# Reading a nanobody interface on a helix-turn-helix protein

The starting design is a nanobody that sits against a helix-turn-helix type 11 domain-containing protein from an unclassified Bacteroidota.

Target: MLIPNWYNTKTTVKTKVKSSQKSSQKSSQKIIDLIKNDKFVTTEDMANSISISRRAIAKQIAKLKKEGIIERIGPDKGGYWKLLK

Starting nanobody: EVQLVESGGGLVQAGESLRLSCAASGSIDDDSNMGWYRQPPGKQREGVAAILGDGGTEYAESVKGRFAISKANAKNTVYLQMNSLRPEDTAVYYCKVFDYDSSYWGQGTQVTVSS

A model of the two together, with the target as the first chain:
């Protein structure tokens, strides 16, 4: 189980996901889960945790941003992720 | 490349204080984030405190009011002042320097709080 994190806000710790998602949707959900547990997660952290390339992470992030699911807050180099849903 | 050296861990009694230090070697952008994570025995690593490139600070709810993060501006050093320590604060504490895409981790320093 991933650890509750800094923003304490709407982190749902009751996630016992037992689904057999088998697509890029699965990678998108894993990114969302990483952000829920650590809004400071880096794309390197995501790539390592999910075991996909940095390029694949970038594609999923672009998709999630376009869908209005996540937003990057703060300066380009620093900052953090914000979940919009 | 950035290398991080943590110090200040140890064994203390509940209610006491410790100050952790993390010195970064190498070039760090002024707007990079620095922070502390910890891994309690048998648990996953969790965030403790961060100081953002703009100077803003963030804390885990369990440590607010007891811990304070600070940065020595010209020294690439971040501190974690830990007051009113409790046995549940027992963990390996890791320093992290991070931005949008890169993470640098320290080796960790043990903090043990006995009752």
């Amino acid at each position: 189980m991933l650890i509750p994190n800094w923003y304490n806000t709407k982190t749902t710790v009751k996630t016992k996901v037992k689904s057999s998602q088998k697509s890029s949707q699965k990678s998108s959900q894993k990114i969302i889960d990483l952000i829920k547990n650590d809004k400071f997660v880096t794309t390197e952290d995501m790539a390592n945790s999910i075991s996909i390339s940095r390029r694949a992470i970038a594609k999923q992030i672009a998709k999630l941003k376009k869908e209005g699911i996540i937003e990057r807050i703060g300066p380009d180099k620093g900052g953090y992720w914000k979940l919009l849903k | 490349e950035v290398q991080l050296v943590e110090s200040g861990g140890g064994l203390v009694q509940a209610g006491e204080s410790l100050r952790l230090s993390c010195a970064a070697s190498g070039s760090i952008d002024d707007d990079s984030n620095m922070g502390w994570y910890r891994q309690p025995p048998g648990k996953q690593r969790e965030g403790v405190a961060a100081i953002l490139g703009d100077g803003g600070t963030e804390y885990a709810e369990s440590v607010k009011g007891r811990f304070a993060i600070s940065k020595a501006n010209a020294k690439n050093t971040v501190y974690l002042q830990m007051n009113s320590l409790r046995p549940e604060d027992t963990a390996v504490y890791y320093c992290k320097v991070f931005d949008y895409d890169s993470s640098y981790w320290g080796q960790g320093t043990q903090v043990t709080v006995s009752s």

Numbering is sequential along each chain, not by an antibody scheme. All structures and outcomes here are computer predictions, and none is confirmed by experiment.

The binder's CDR3 runs along target residues 42 to 45, with Y100 and D101 making backbone hydrogen bonds to target T43 and E44. Binder A50, L52, E58 and F98 gather around target F40, while D29, D31 and D99 meet target K77. In the binder's framework, Y37 hydrogen-bonds to target D38.

## D29K+F98L

Q: In CDR1, D29 forms a salt bridge with target K77, and in CDR3, F98 rests on target F40. Is D29K+F98L a predicted upgrade over the starting design?

A: No, it's a downgrade. L98 still meets target F40, but K29 only grazes target K77, and D101 loses its bonds to target E44 and R54. Either the reversed charge or the missing ring could be responsible.

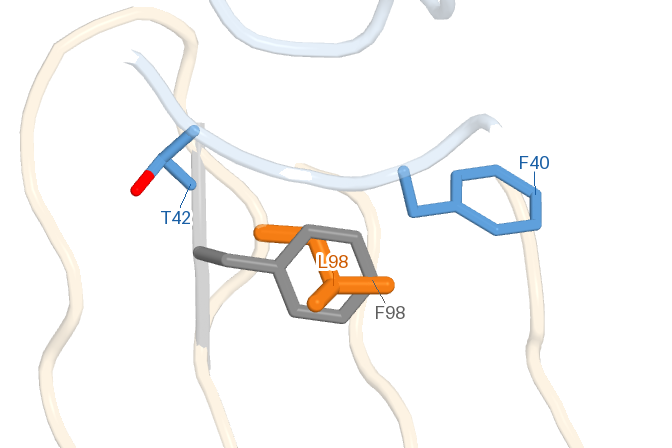
F98L beside target F40 and T42, with the old side chain gray, the new one orange and target residues blue. In every panel, a dashed line is a polar contact in that particular model; a bond that most other predictions lack is treated as absent in the text.

## G53S

Q: G53, in CDR2, has no lasting contact with the target. Does G53S enhance predicted binding?

A: Yes, it enhances binding, and this mutant becomes the best design so far. S53 makes no lasting contact either, so the contacts don't explain the gain. Serine is less flexible than glycine and may steady the loop.

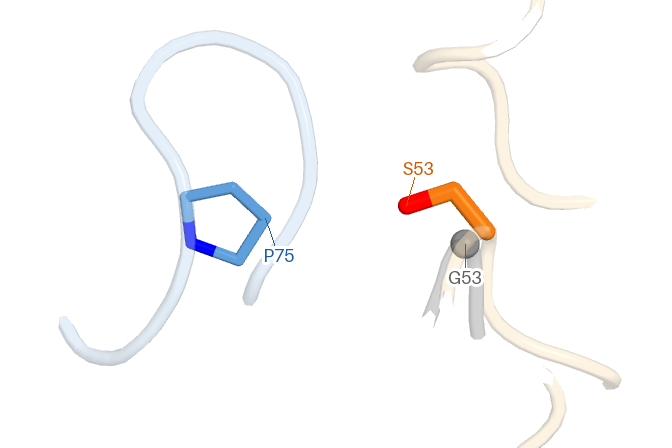
G53S shown with target P75.

## D31S+D101E

Q: D31, in CDR1, leans on target K77, and D101 bonds backbone to backbone with target E44. Does predicted binding rise after D31S+D101E?

A: No, it stays flat, and the pair is not kept. Both contacts survive, probably because neither requires aspartate. E101 adds a backbone hydrogen bond to target T42, while D99 loses its salt bridge to target K77.

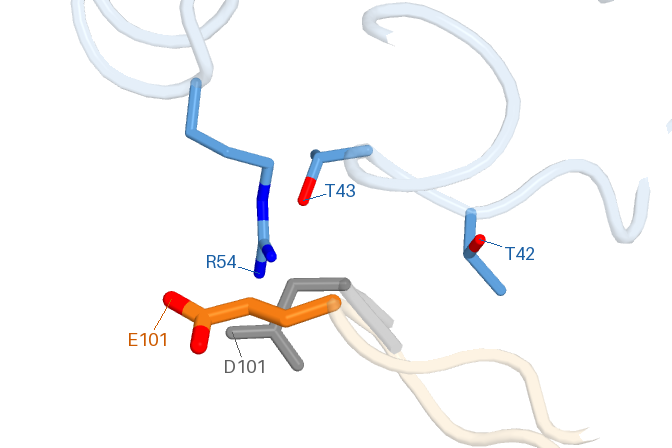
D101E near target T42, T43 and R54, with the old binder laid onto the new pose.

## S103E

Q: S103, in CDR3, hydrogen-bonds to target T42 and D45, and through backbone to target E44. Is S103E a predicted upgrade over the best design so far?

A: No, it's a large downgrade. E103 keeps the bonds to target T42 and E44 but brings a negative charge close to target D45, so repulsion is the likely cause. The salt bridges from K96 to target D45 and from D99 to target K77 also vanish.

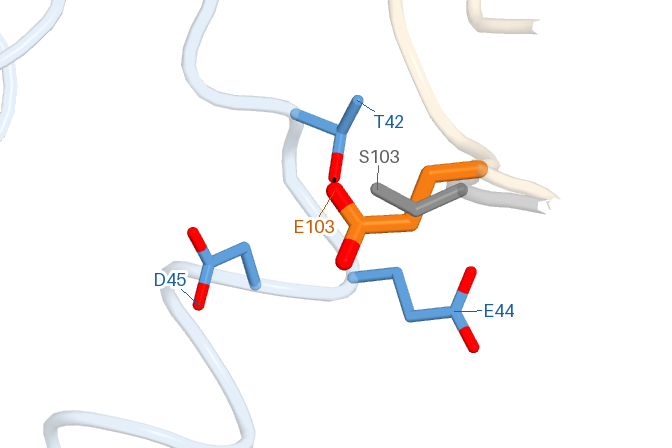
S103E near target T42, E44 and D45, with the old binder laid onto the new pose.

## D29Y+D99E

Q: D29 and CDR3's D99 both form salt bridges with target K77. Does D29Y+D99E enhance predicted binding?

A: No, it reduces binding sharply. Y29 hardly reaches target K77, E99 touches it without a salt bridge, and Y100 no longer lies against it. Losing both charge pairings may be the cost, though the substitutions cannot be separated.

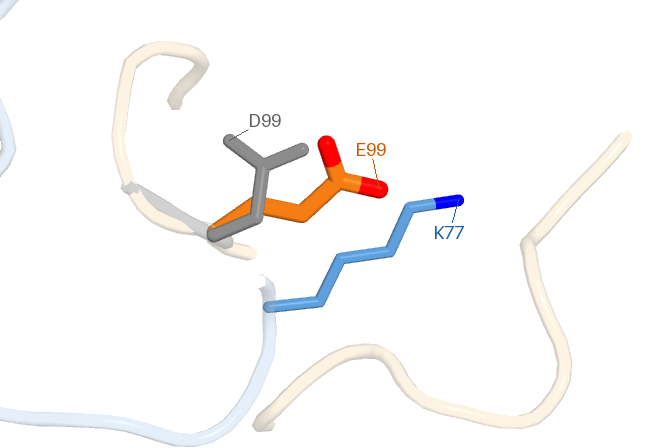
D99E beside target K77.

## N33H+A50Q

Q: In the best design so far, CDR1's N33 brushes target G78 and G79, and CDR2's A50 brushes target F40. Does predicted binding rise after N33H+A50Q?

A: No, it falls steeply. H33 presses on target G78 and Q50 on target F40, but D29 and Y100 lose their hold on target K77. The added bulk may crowd the target's 77 to 79 loop.

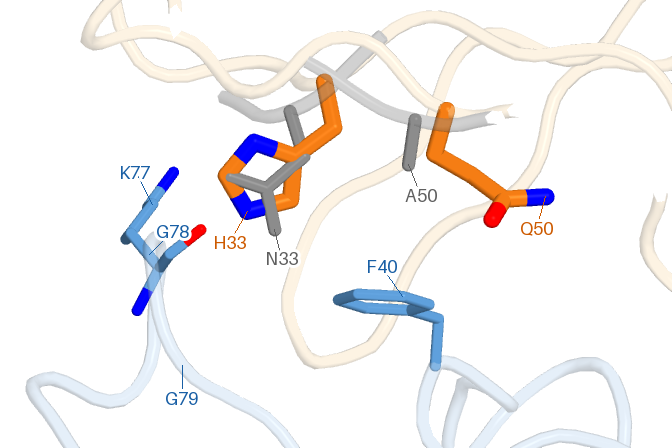
N33H+A50Q with target F40, K77, G78 and G79.

## S102H

Q: S102, in CDR3, only skims target T42 and E44. Is S102H a predicted upgrade?

A: No, it's a sideways move, and serine stays. H102 skims the same residues and target R54, which suggests that this side chain contributes little.

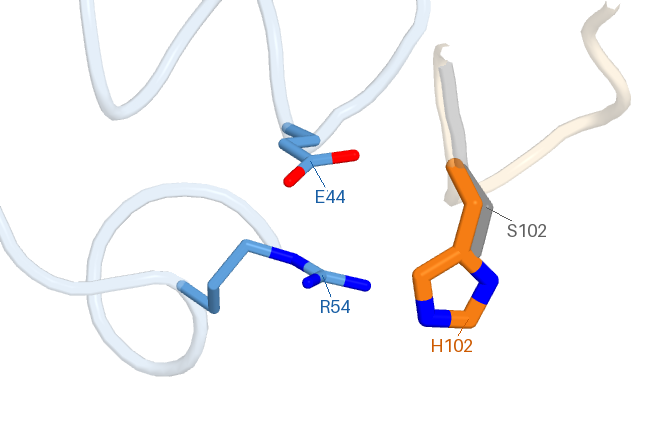
S102H near target E44 and R54.

## E58F+Y100R

Q: E58, in CDR2, forms a salt bridge with target K39 and touches target F40. Y100 lies against target T43, R72, K77 and W81. Does E58F+Y100R enhance predicted binding?

A: Yes, it enhances binding, and both substitutions join G53S in the best design so far. The binder repositions, and F58 nestles against target W6, K39, F40 and Y80, a largely aromatic patch that suits a ring. R100 keeps the backbone bonds to target T43 and K77, lies along target W81 and gains a salt bridge with target D76. Either substitution could drive the gain, which comes despite D99 losing its salt bridge to target K77.

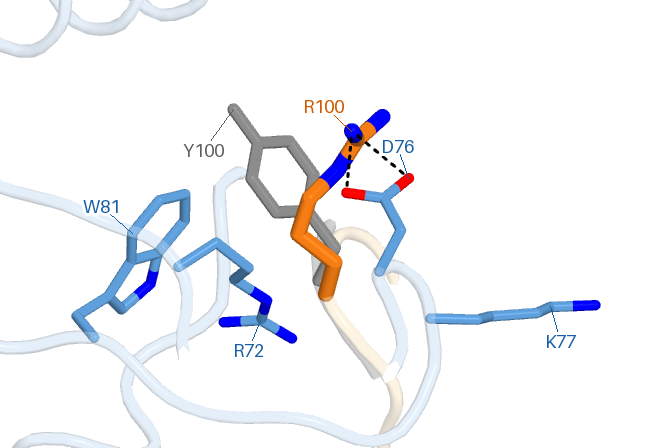
Y100R among target R72, D76, K77 and W81, with the old binder laid onto the new pose.

## D101L+S102A

Q: D101 now hydrogen-bonds to target T43 as well as to the backbone of target E44, and S102 skims target T42 and E44. Does predicted binding rise after D101L+S102A?

A: No, it falls a long way. L101 still makes backbone bonds, but the binder moves and loses contacts with target D76, K77 and G78. Since position 102 tolerated histidine, leucine in this polar spot is the likelier culprit, though that is unproven.

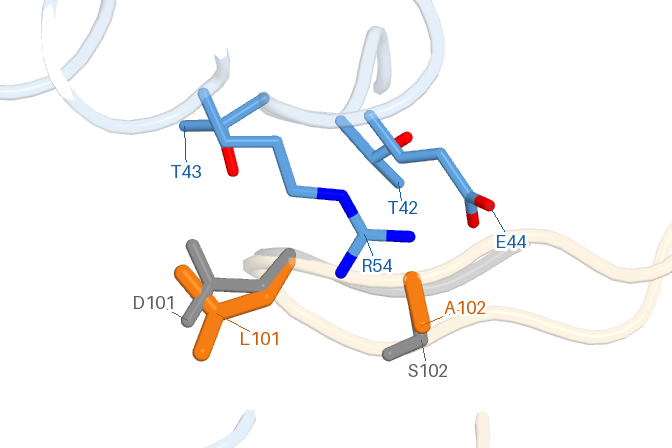
D101L+S102A with target T42, T43, E44 and R54.

## F98I

Q: F98 rests against target F40 and T42. Is F98I a predicted upgrade?

A: No, it's a large downgrade. The binder settles differently, and I98 retains only the contact with target F40. Together with the earlier mutant carrying leucine, this suggests that a flat ring fills the space better than a branched chain.

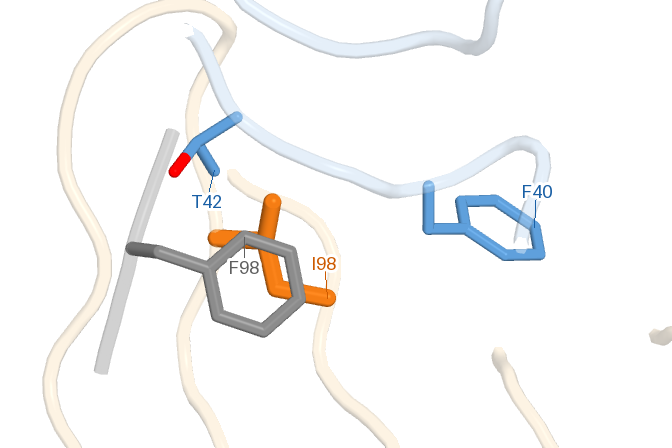
F98I beside target F40 and T42.

## N33D+L52S

Q: N33 now touches target G78 and hydrogen-bonds to its backbone, while CDR2's L52 lies against target F40 and Y80. Does N33D+L52S enhance predicted binding?

A: No, it reduces binding greatly, and the binder cannot be placed reliably, so its new contacts are unknown. Aspartate lacks asparagine's hydrogen-bond donor and serine lacks leucine's hydrophobic bulk; either loss could matter.

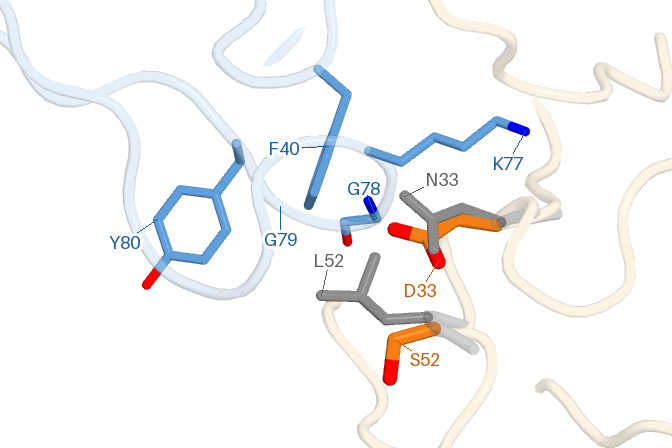
N33D+L52S laid onto the earlier design's pose, with target F40, K77, G78, G79 and Y80.

## Y59M+S103Q

Q: Y59, in CDR2, grazes target W6, and S103 bonds to target T42, E44 and D45. Does predicted binding rise after Y59M+S103Q?

A: No, it stays flat, and the pair is dropped. The binder shifts, and M59 grazes target Y7. Q103 bonds to target T42 and E44 much as glutamate did, and K96 again loses its salt bridge to target D45. Tolerance of this neutral lookalike points to charge as glutamate's problem.

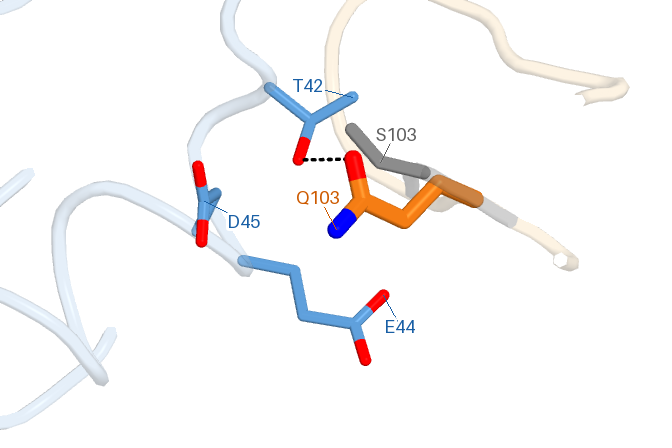
S103Q beside target T42, E44 and D45.

## N33Y

Q: N33 sits against target G78, bonded to its backbone. Is N33Y a predicted upgrade?

A: No, it's a downgrade. Y33 touches target F40, G78 and G79 and hydrogen-bonds to both glycines, so a tally of contacts doesn't explain the loss. The binder does move, perhaps because the ring is too large for the site.

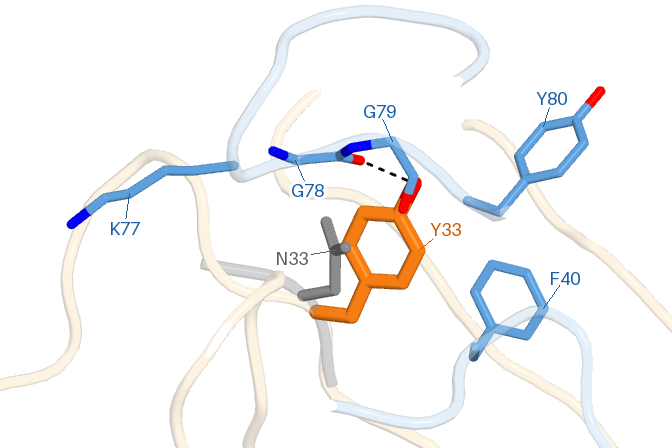
N33Y with target F40, K77, G78, G79 and Y80.

## D29I+D101Y

Q: D29 now only brushes target K77, and D101 bonds to target T43 and E44. Does D29I+D101Y enhance predicted binding?

A: No, it reduces binding. I29 sits clear of the target, and Y101 keeps only the backbone bond to target E44. The binder's altered position separates N33 from target G78 and brings R100 near the like charges of target K65 and R72. As with leucine, a bulky, uncharged residue at 101 may unsettle CDR3, although D29I could contribute.

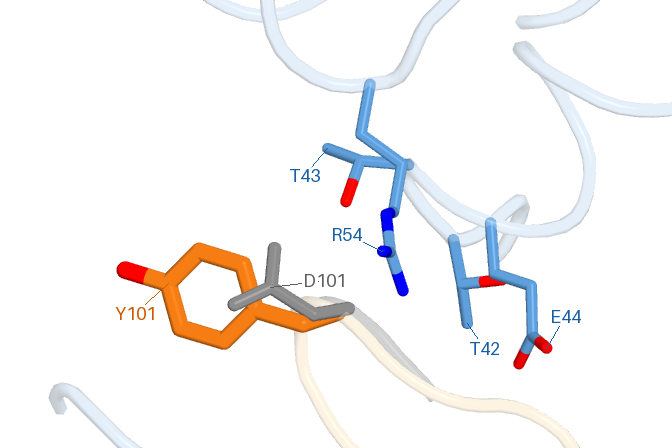
D101Y with target T42, T43, E44 and R54.

## D54G+S103R

Q: D54, in CDR2, has no lasting target contact, and S103 bonds to target T42, E44 and D45. Does predicted binding rise after D54G+S103R?

A: Yes, it rises, making this the best design so far. The binder adjusts, and R103 forms salt bridges with both target E44 and D45, while K96 gives up its own to D45. G54 stays clear of the target. Neither substitution is tested alone, but charge at 103 fits the pattern: negative is costly, neutral is tolerated and positive accompanies a gain.

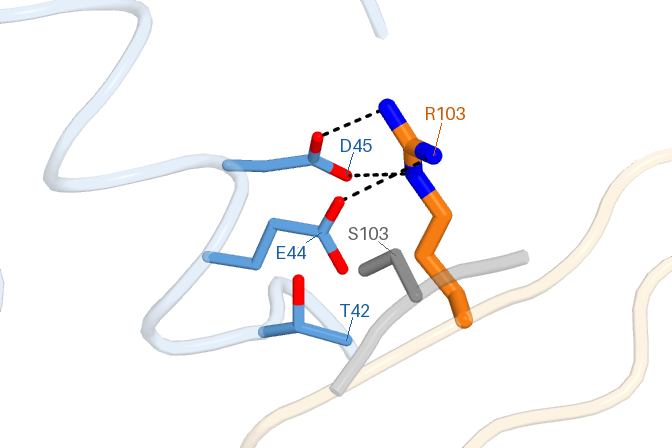
S103R beside target T42, E44 and D45.

## F58E+R103S

Q: F58 lies against target K39, F40 and Y80, and R103 pairs with target E44 and D45. Is F58E+R103S, which restores both starting residues, a predicted upgrade?

A: No, it's a downgrade. Salt bridges return from E58 to target K39 and from K96 to target D45, but R103's are gone and positions 52 and 58 both lose target Y80. The restored pairings apparently don't make up for those losses.

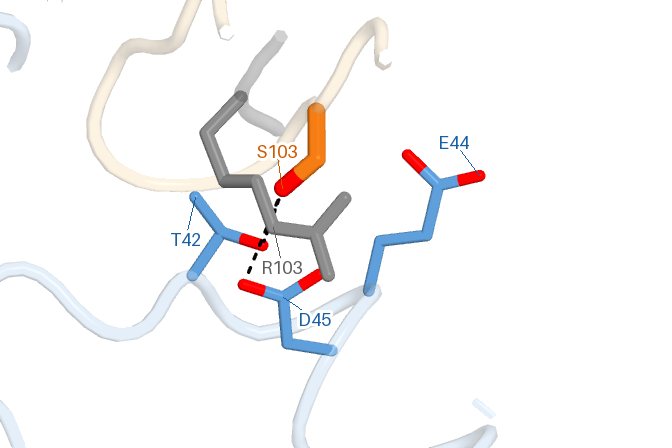
R103S, from F58E+R103S, beside target T42, E44 and D45.

## F58S+R103S

Q: F58 and R103 start from those same contacts. Does F58S+R103S enhance predicted binding?

A: No, it reduces binding. S58 reaches only target F40, L52 again loses target Y80, and S103 offers target D45 a hydrogen bond in place of a salt bridge. A loss with either glutamate or serine at 58 suggests that the ring, R103 or both matter.

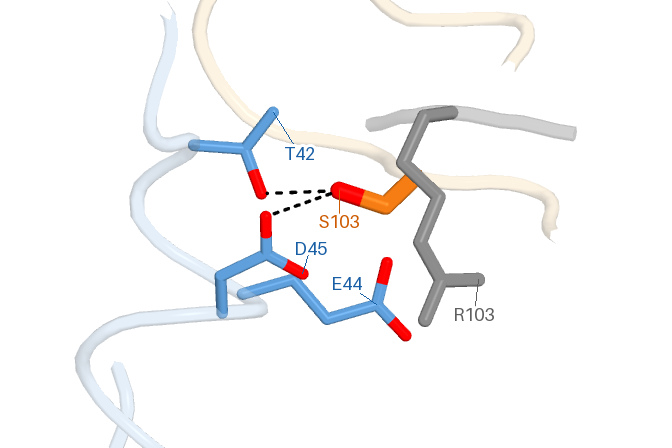
R103S, from F58S+R103S, beside target T42, E44 and D45.

## The final design

The best design overall carries G53S+D54G+E58F+Y100R+S103R. It is predicted to bind far better than the start, and its interface is modelled with confidence.

Final nanobody: EVQLVESGGGLVQAGESLRLSCAASGSIDDDSNMGWYRQPPGKQREGVAAILSGGGTFYAESVKGRFAISKANAKNTVYLQMNSLRPEDTAVYYCKVFDRDSRYWGQGTQVTVSS

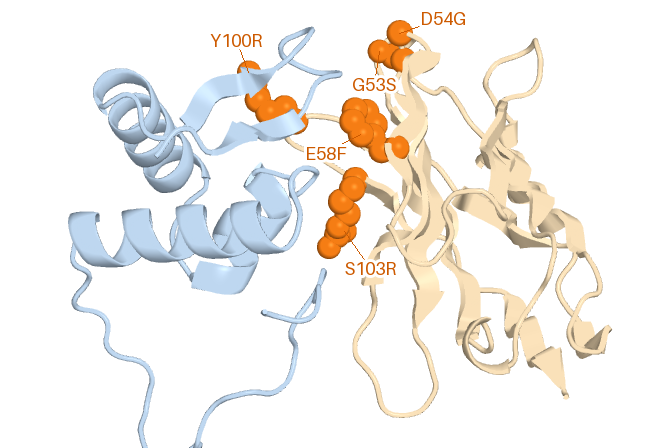
The final complex, with the target pale blue, the binder pale orange and side chains that differ from the start as orange spheres.

## What this target wants from a binder

The predictions favor hydrophobic cover for target F40 and Y80, supplied by binder A50, L52, F58 and F98, with the clearest case for a ring at 98. They favor a CDR3 that bonds through backbone to target T43, E44 and K77. Its arginines meet the target's acids, R100 at D76 and R103 at E44 and D45, though both arrived with another substitution.

They also favor asparagine at binder position 33 against target G78, an acidic side chain at 101, and serine over glycine at 53. Binder D31 and D99 flank target K77, while framework Y37 and Q44 hydrogen-bond to target D38 and N8.

The predictions argue against a negative charge at 103, a branched chain at 98 and a bulky ring at 33. Less certainly, they disfavor large hydrophobic residues at 101 and replacing D29 or L52.